User: A lone tryptophan sits among the aromatic and charged residues of a binding site on an RHS repeat protein from Bacillota. How do mutations in a 75-residue helical minibinder fare against this site?

Target: MKKDRWHGIDIDQLQSNEEGERIAFDEKGKEIYHAYPDGSYKKWSYDDVGNEIYFEYSNKEHYWSKKRYDEKGNIIYHEDSHEYWEEHTYDDSNNLIFYKDSLGHWERCVFDQHGNVISFEDAEGVYEEYSYNDRNERTETIVLKKARKTSD

Starting binder: MSTSREVRKIIKAIFKELEDSRREGGFKLASLKSLIEELEKYKPGLPRRARKFIDKALKRLKKVYKKEKKKEKKK

Backbone model:
């Protein structure tokens, strides 16, 4: 780390505080680097609007995480060093219409023009449909189990 | 509303706790134990697919619990 620059900052030249820590911030005042007396450190990166897109902690586990966002600021992807990840998909109204993760779970939703969920389906075989009145109050839930192949 | 959604909420809370622990370098051992026990309680009554999902989560959580318990004993 002698010549390391992090977001244009020479982190090897940072001065230690009374606790022996070295800390740096970006131009918006958000913390981007923190070194501890035991030699471990944390690093952050942010996008132009201040969302965290990267984190790293150099302890014995050496944890890291990465995140991506769409242009509206919705998170669309998250992964980490423990092989965990999530994927999100949104419609034009920012409703979450699809979710999937590394644990094998997924969910699918359909929304009406008022933002009411009208159907739900998941990896467990649940399938539900919902009806609403003119005041957007839910009036009916129909539970429909997704059919399996008959050979099973 | 189904048991699957309740299990989902529990799993998200557990992964949030794990993320917080890894980012801060500390861990609330009692909270993790409680969440593992709660998942174990619900597991026998779930469909096979939901049990498979919870088994994956439990495997990860138990590894973290064992590691954090070693750290606490070392002090």
């Amino acid at each position: 780390m002698k010549k390391d620059r992090w977001h244009g900052i020479d982190i090897d030249q940072l001065q230690s505080n009374e606790e022996g820590e070295r800390i740096a911030f970006d131009e918006k005042g958000k913390e981007i680097y923190h070194a501890y007396p035991d030699g471990s450190y944390k690093k952050w990166s942010y996008d132009d609007v201040g969302n965290e897109i990267y984190f790293e902690y150099s302890n014995k586990e050496h944890y890291w995480s990465k995140k991506r966002y769409d242009e509206k600021g919705n998170i669309i992807y998250h992964e980490d060093s423990h092989e965990y990840w999530e994927e999100h998909t949104y419609d034009d109204s920012n409703n979450l219409i699809f979710y999937k993760d590394s644990l094998g779970h997924w969910e699918r939703c359909v929304f009406d023009q008022h933002g009411n969920v009208i159907s739900f389906e998941d990896a467990e075989g649940v399938y539900e449909e919902y009806s609403y009145n003119d005041r957007n109050e839910r009036t009916e839930t129909i539970v429909l189990k997704k059919a399996r192949k008959t050979s099973d | 509303m189904s048991t699957s959604r309740e299990v989902r909420k529990i799993i998200k809370a557990i992964f949030k706790e794990l993320e917080d622990s890894r980012r801060e370098g500390g861990f609330k051992l009692a909270s993790l134990k409680s969440l593992i026990e709660e998942l174990e309680k619900y597991k026998p009554g779930l469909p096979r697919r939901a049990r498979k999902f919870i088994d994956k989560a439990l495997k990860r959580l138990k590894k973290v619990y064992k590691k954090e318990k070693k750290k606490e004993k070392k002090k």

Expert: The structures and outcomes are all computed, with no affinity measurements behind them. Each round mutates the baseline, the best binder so far. Mutated residues are the binder's, and the partners they touch are the target's.

User: Glu19, in helix 1, forms a salt bridge with target Lys67, while Ala50, in helix 3, has no steady partner. What is the expected outcome of Glu19→Val with Ala50→Ser?

Expert: Probably unchanged binding, so neither is kept. Val19 grazes Tyr63 and Asp80, and Ser50 stays free. The bridge seems dispensable here.

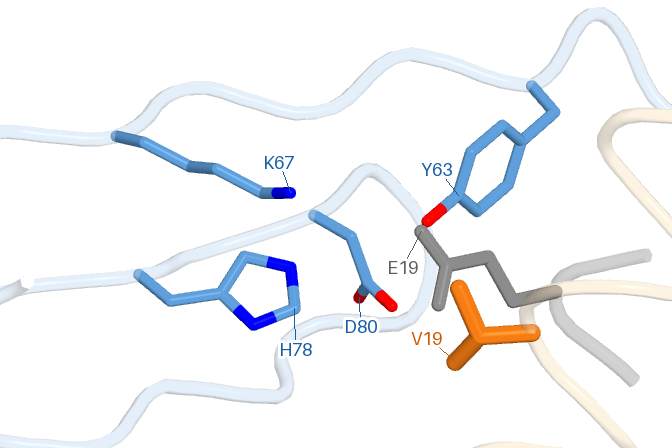
Glu19→Val near target Tyr63, Lys67 and Asp80, with the old side chain gray, the new orange and target residues blue. These views use one predicted model apiece and draw its polar contacts as dashes; the text counts only contacts that most of the models share.

User: Arg22, in helix 1, rests against Tyr63 and His82. Good or bad for binding: Arg22→Asn?

Expert: Neither, by prediction. Asn22 keeps Tyr63 and hydrogen-bonds to Asn59, perhaps offsetting its lost contact with His82.

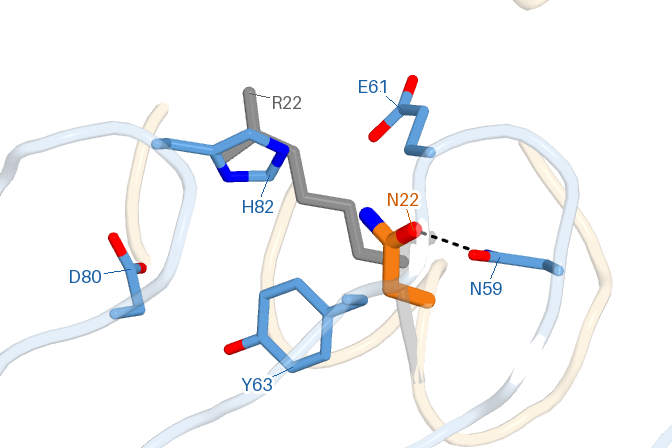
Arg22→Asn near target Asn59, Tyr63 and His82.

User: Neighboring Arg23 pairs with Glu52, lies against Phe55 and makes a backbone hydrogen bond with Lys42. Briefly: Arg23→Lys and binding?

Expert: It is predicted to impair it, and no reliable pose emerges. Lysine keeps the charge, so arginine's flat, hydrogen-bonding guanidinium group may be what matters.

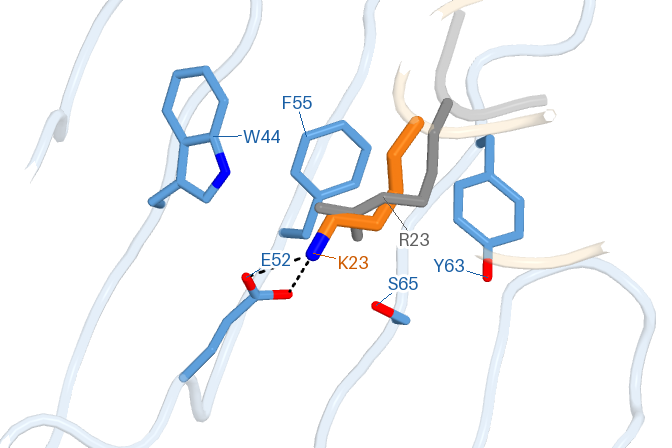
Arg23→Lys near target Trp44, Glu52 and Phe55.

User: Arg60, in helix 3, touches Tyr84 and hydrogen-bonds to His82's backbone. Is a variant with Arg60→Trp and Arg23→Phe going to bind worse?

Expert: Yes, worse in the model, with its placement uncertain. Neither ring can replace arginine's charge, though either mutation could be responsible.

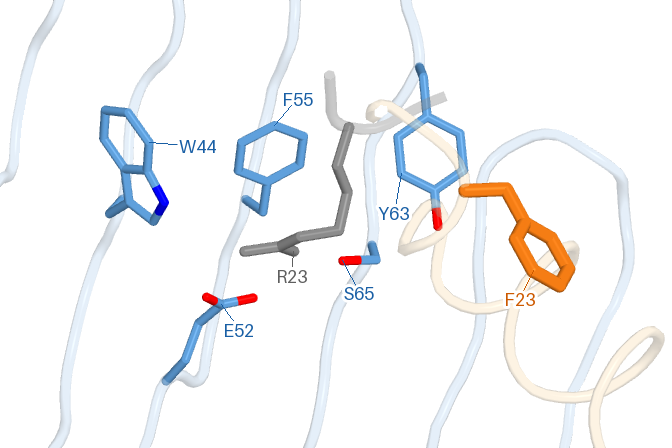
Arg23→Phe, laid onto the earlier pose, near target Glu52 and Phe55.

User: In helix 1, Phe15 nestles against Tyr84 and Leu103, and Glu24 pairs with Lys42. What do Phe15→Tyr and Glu24→Pro do to affinity?

Expert: They sharply lower predicted affinity, leaving no dependable pose. Proline may disrupt the helix end, or the hydroxyl may suit that greasy patch poorly.

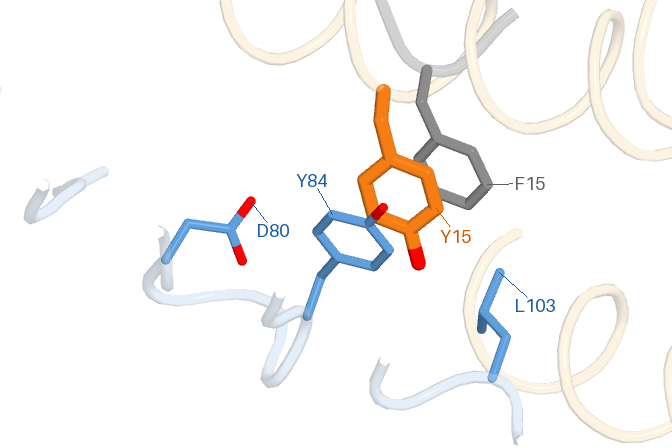
Phe15→Tyr near target Asp80, Tyr84 and Leu103.

User: The binder's own Lys67, in helix 3, bridges to Glu61. What is expected of Lys67→Asp?

Expert: Probably unchanged binding. Asp67 finds no steady partner, suggesting that the bridge contributes little.

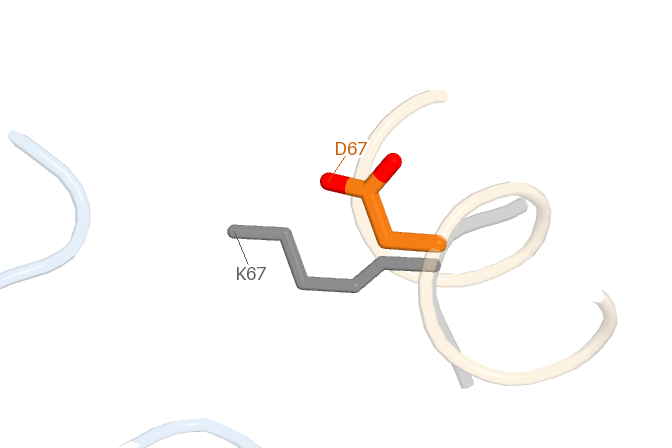
Lys67→Asp, with the old binder laid onto the new pose and no target residue close enough to draw.

User: Glu19 still pairs with target Lys67, and Arg23 with Glu52. Good or bad: Glu19→Gln with Arg23→Lys?

Expert: Bad, by prediction, with no trustworthy pose. The lysine did similar harm alone, so it could explain this.

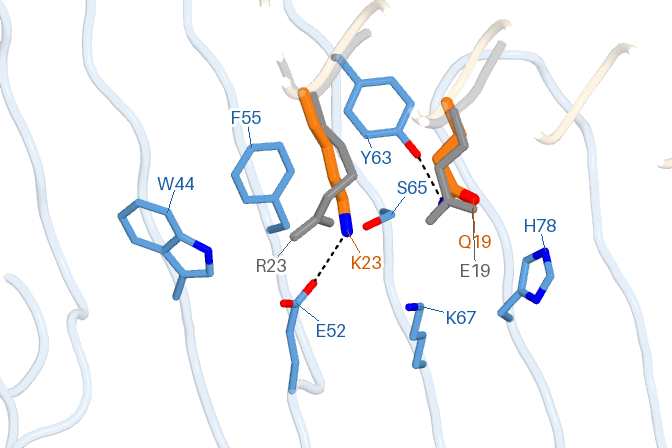
Glu19→Gln and Arg23→Lys near target Glu52, Phe55 and Lys67.

User: Ile11, in helix 1, just brushes Leu103. Briefly: Ile11→Val and binding?

Expert: No predicted effect. Valine brushes Leu103 too, so the missing carbon probably did little. The starting binder remains the baseline.

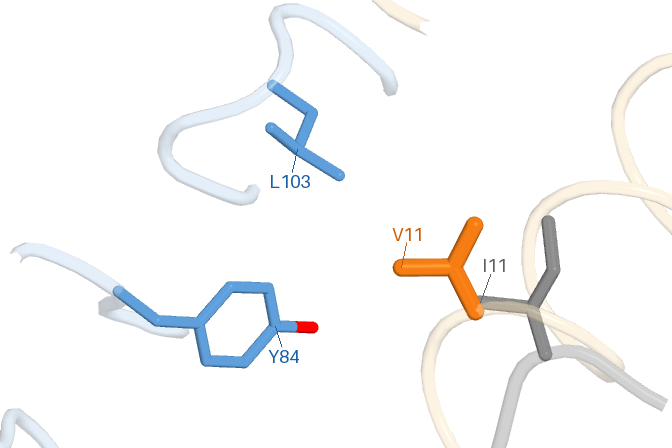
Ile11→Val near target Tyr84 and Leu103.

User: Lys56, in helix 3, hydrogen-bonds to Leu103's backbone. Is the Lys56→Arg variant going to bind worse?

Expert: No, far better in the model, and it becomes the baseline. Arg56 keeps that bond and adds a salt bridge to Glu124, probably because its longer, forked tip can serve both partners. Helix 1 also gains packing against Glu61, Tyr63 and His82.

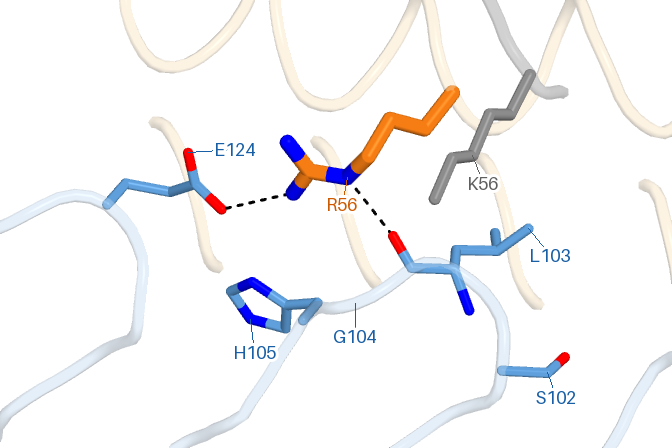
Lys56→Arg near target Leu103, His105 and Glu124.

User: Ala57, in helix 3, skims Leu103, and the terminal Lys75 sits near the like-charged Lys60. What do Ala57→Phe and Lys75→Arg do to affinity?

Expert: They lower predicted affinity. Phe57 meets His82, Arg75 has no steady partner, and the binder shifts, losing Arg8's bridge to target Glu107. The bulky ring may force that move.

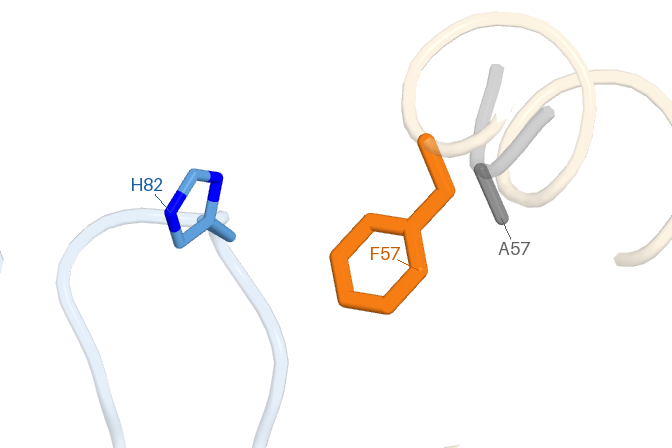
Ala57→Phe near target His82, with the old binder laid onto the new pose.

User: Lys52 and Lys59, in helix 3, have no lasting target contacts. What is expected of Lys52→Arg with Lys59→Glu?

Expert: Probably diminished binding. Glu59 stays free, while Arg52 presses against Arg148, where the positive charges may repel.

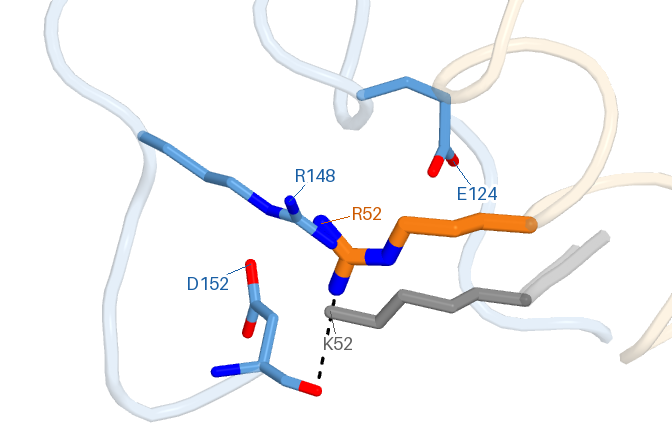
Lys52→Arg near target Glu124 and Arg148.

User: Glu19 now touches Tyr63 as well as target Lys67, and Arg22 touches Glu61, Tyr63 and His82. Good or bad: Glu19→Asp with Arg22→Lys?

Expert: Very bad, by prediction, with no convincing pose. Both charges are preserved, which suggests that shape matters, but both positions tolerated other changes earlier, so the cause is unclear.

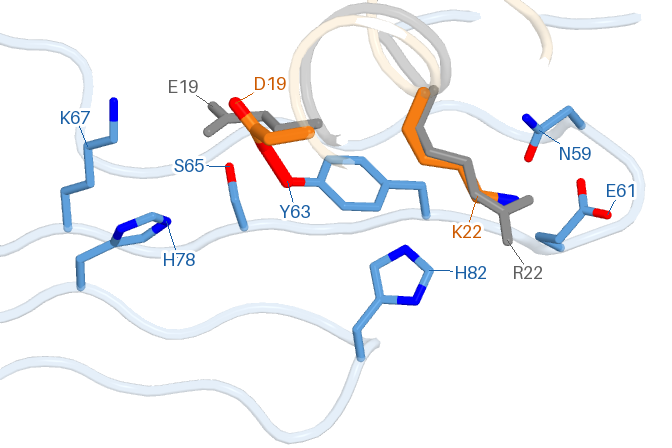
Glu19→Asp and Arg22→Lys near target Glu61, Tyr63, Lys67 and His82.

User: Arg8, in helix 1, lies against Tyr99 and His105 and pairs with Glu107. Briefly: Arg8→Met with Arg22→Asn, and binding?

Expert: They are predicted to impair it. Met8 keeps only His105, and Asn22 only Tyr63. Asn22 was harmless on the earlier baseline, which points tentatively to the loss of Arg8.

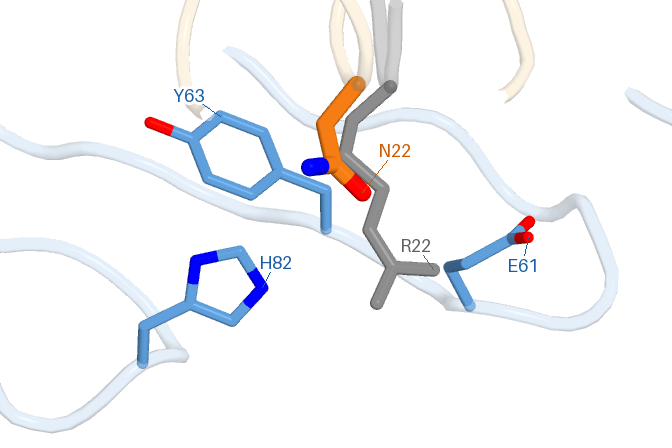
Arg22→Asn near target Glu61, Tyr63 and His82.

User: Arg56 holds Leu103 and Glu124, and Lys71, further along helix 3, hydrogen-bonds to Glu61's backbone. Is a variant with Arg56→Glu and Lys71→Gln going to bind worse?

Expert: Yes, far worse in the model. Glu56 merely touches Leu103, and Gln71 rests on Lys60. An acid near Glu124 is the likely problem, although it isn't tested alone.

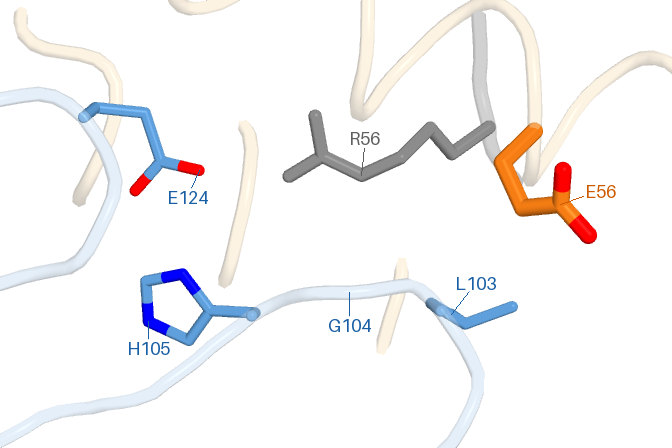
Arg56→Glu near target Leu103, His105 and Glu124.

User: Arg22 also hydrogen-bonds to His82, and Lys75 remains near target Lys60. What do Arg22→Leu and Lys75→Gln do to affinity?

Expert: They greatly raise predicted affinity, and both join the baseline. Leu22 fits against Glu61, Tyr63 and His82, while Gln75 has no steady partner. The binder shifts, with Arg49 reaching target Glu128 and Lys59 meeting target Leu103. Nonpolar packing, relief of repulsion or both could explain the gain.

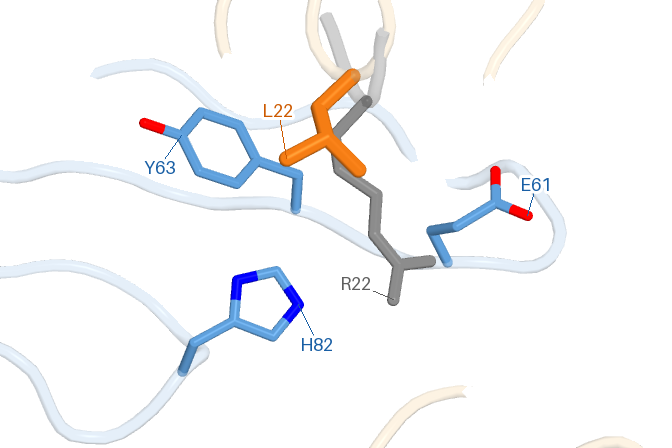
Arg22→Leu near target Glu61, Tyr63 and His82.

User: Arg23 now touches Tyr63 besides Lys42, Glu52 and Phe55. What is expected of Arg23→Lys here?

Expert: Probably much diminished binding. Lys23 keeps the other partners but loses Tyr63 and sits near the positive target Lys67, and the pose shifts. Again, charge alone seems insufficient.

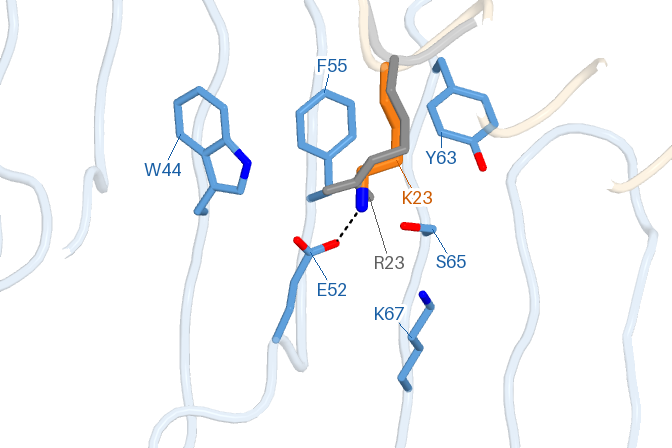
Arg23→Lys near target Glu52, Phe55, Tyr63 and Lys67.

User: Lys52 now pairs with Glu124 near Arg148, and Lys59 hydrogen-bonds to Leu103's backbone. Good or bad on this baseline: Lys52→Arg with Lys59→Glu?

Expert: Neither, by prediction, so they aren't kept. Arg52 retains Glu124 without crowding Arg148, and Glu59 touches Leu103 without the hydrogen bond. The shifted pose may explain why the pair is now tolerated.

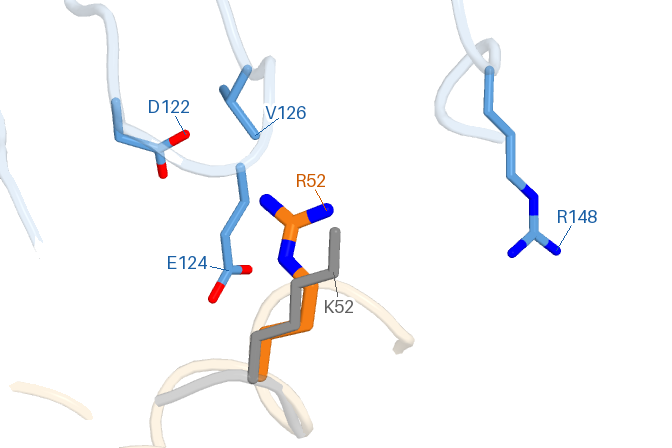
Lys52→Arg near target Glu124, Val126 and Arg148.

User: Arg23 still holds Glu52 and the aromatic rings, and Lys59 holds Leu103. Briefly: Arg23→Lys with Lys59→Glu, and binding?

Expert: They are predicted to impair it severely. The binder adopts a different pose, with Lys23 losing Lys42 and Tyr63, and Glu59 losing Leu103. Lys23 is the likelier cause, given its effect alone.

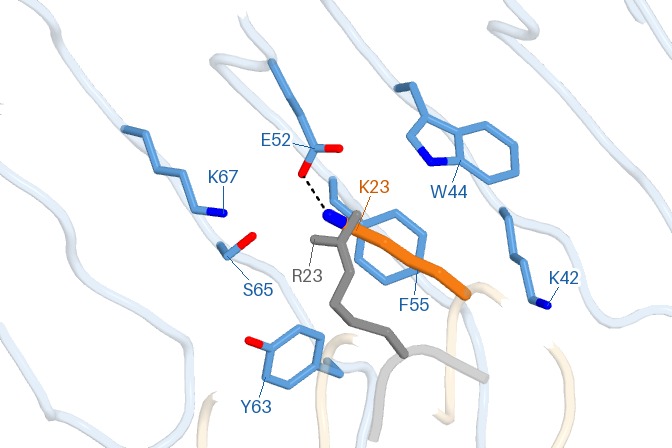
Arg23→Lys near target Lys42, Glu52, Phe55 and Tyr63.

User: Lys52 still bridges to Glu124. Is the variant with only Lys52→Arg going to bind worse?

Expert: No, about equally in the model, so the baseline stands. Arg52 keeps the bridge, suggesting that either positive side chain serves in this pose.

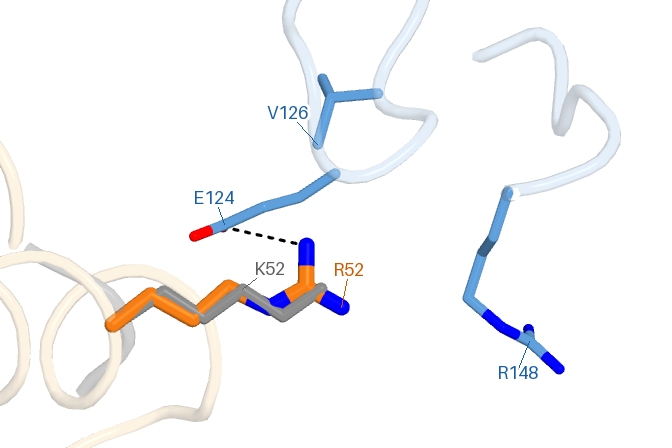
Lys52→Arg near target Glu124, Val126 and Arg148.

User: Which design is best overall?

Expert: The one carrying Arg22→Leu, Lys56→Arg and Lys75→Gln. It has a confidently modelled interface and is predicted to bind far better than the start.

Final binder: MSTSREVRKIIKAIFKELEDSLREGGFKLASLKSLIEELEKYKPGLPRRARKFIDRALKRLKKVYKKEKKKEKKQ

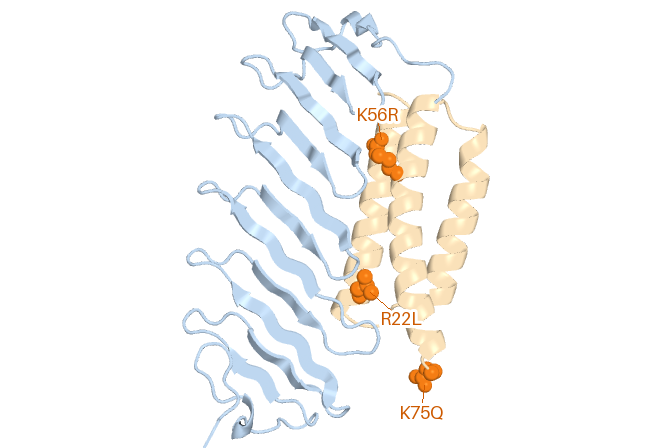
The final complex, with the target pale blue, the binder pale orange and the mutated side chains as orange spheres.

User: What does this target want from a binder?

Expert: The predictions most clearly favor arginine at two binder positions: 23, against target Glu52, Phe55 and Tyr63, and 56, reaching target Glu124 and His105. Lysine does worse at both. They also favor leucine at 22, against target Tyr63 and His82, together with a neutral glutamine at 75, though those two are only tested as a pair.

Positive side chains supply much of the remaining interface, with binder Arg8, Arg49, Lys52 and Arg60 meeting target Glu107, Glu128, Glu124 and Glu86, respectively. Binder positions 11, 50 and 67 tolerate the changes tried on the starting design.

The predictions argue against replacing Arg23. Less certainly, since these come with other mutations, they disfavor an acid at 56, a bulky ring at 57, proline at 24 and a positive charge crowding target Arg148.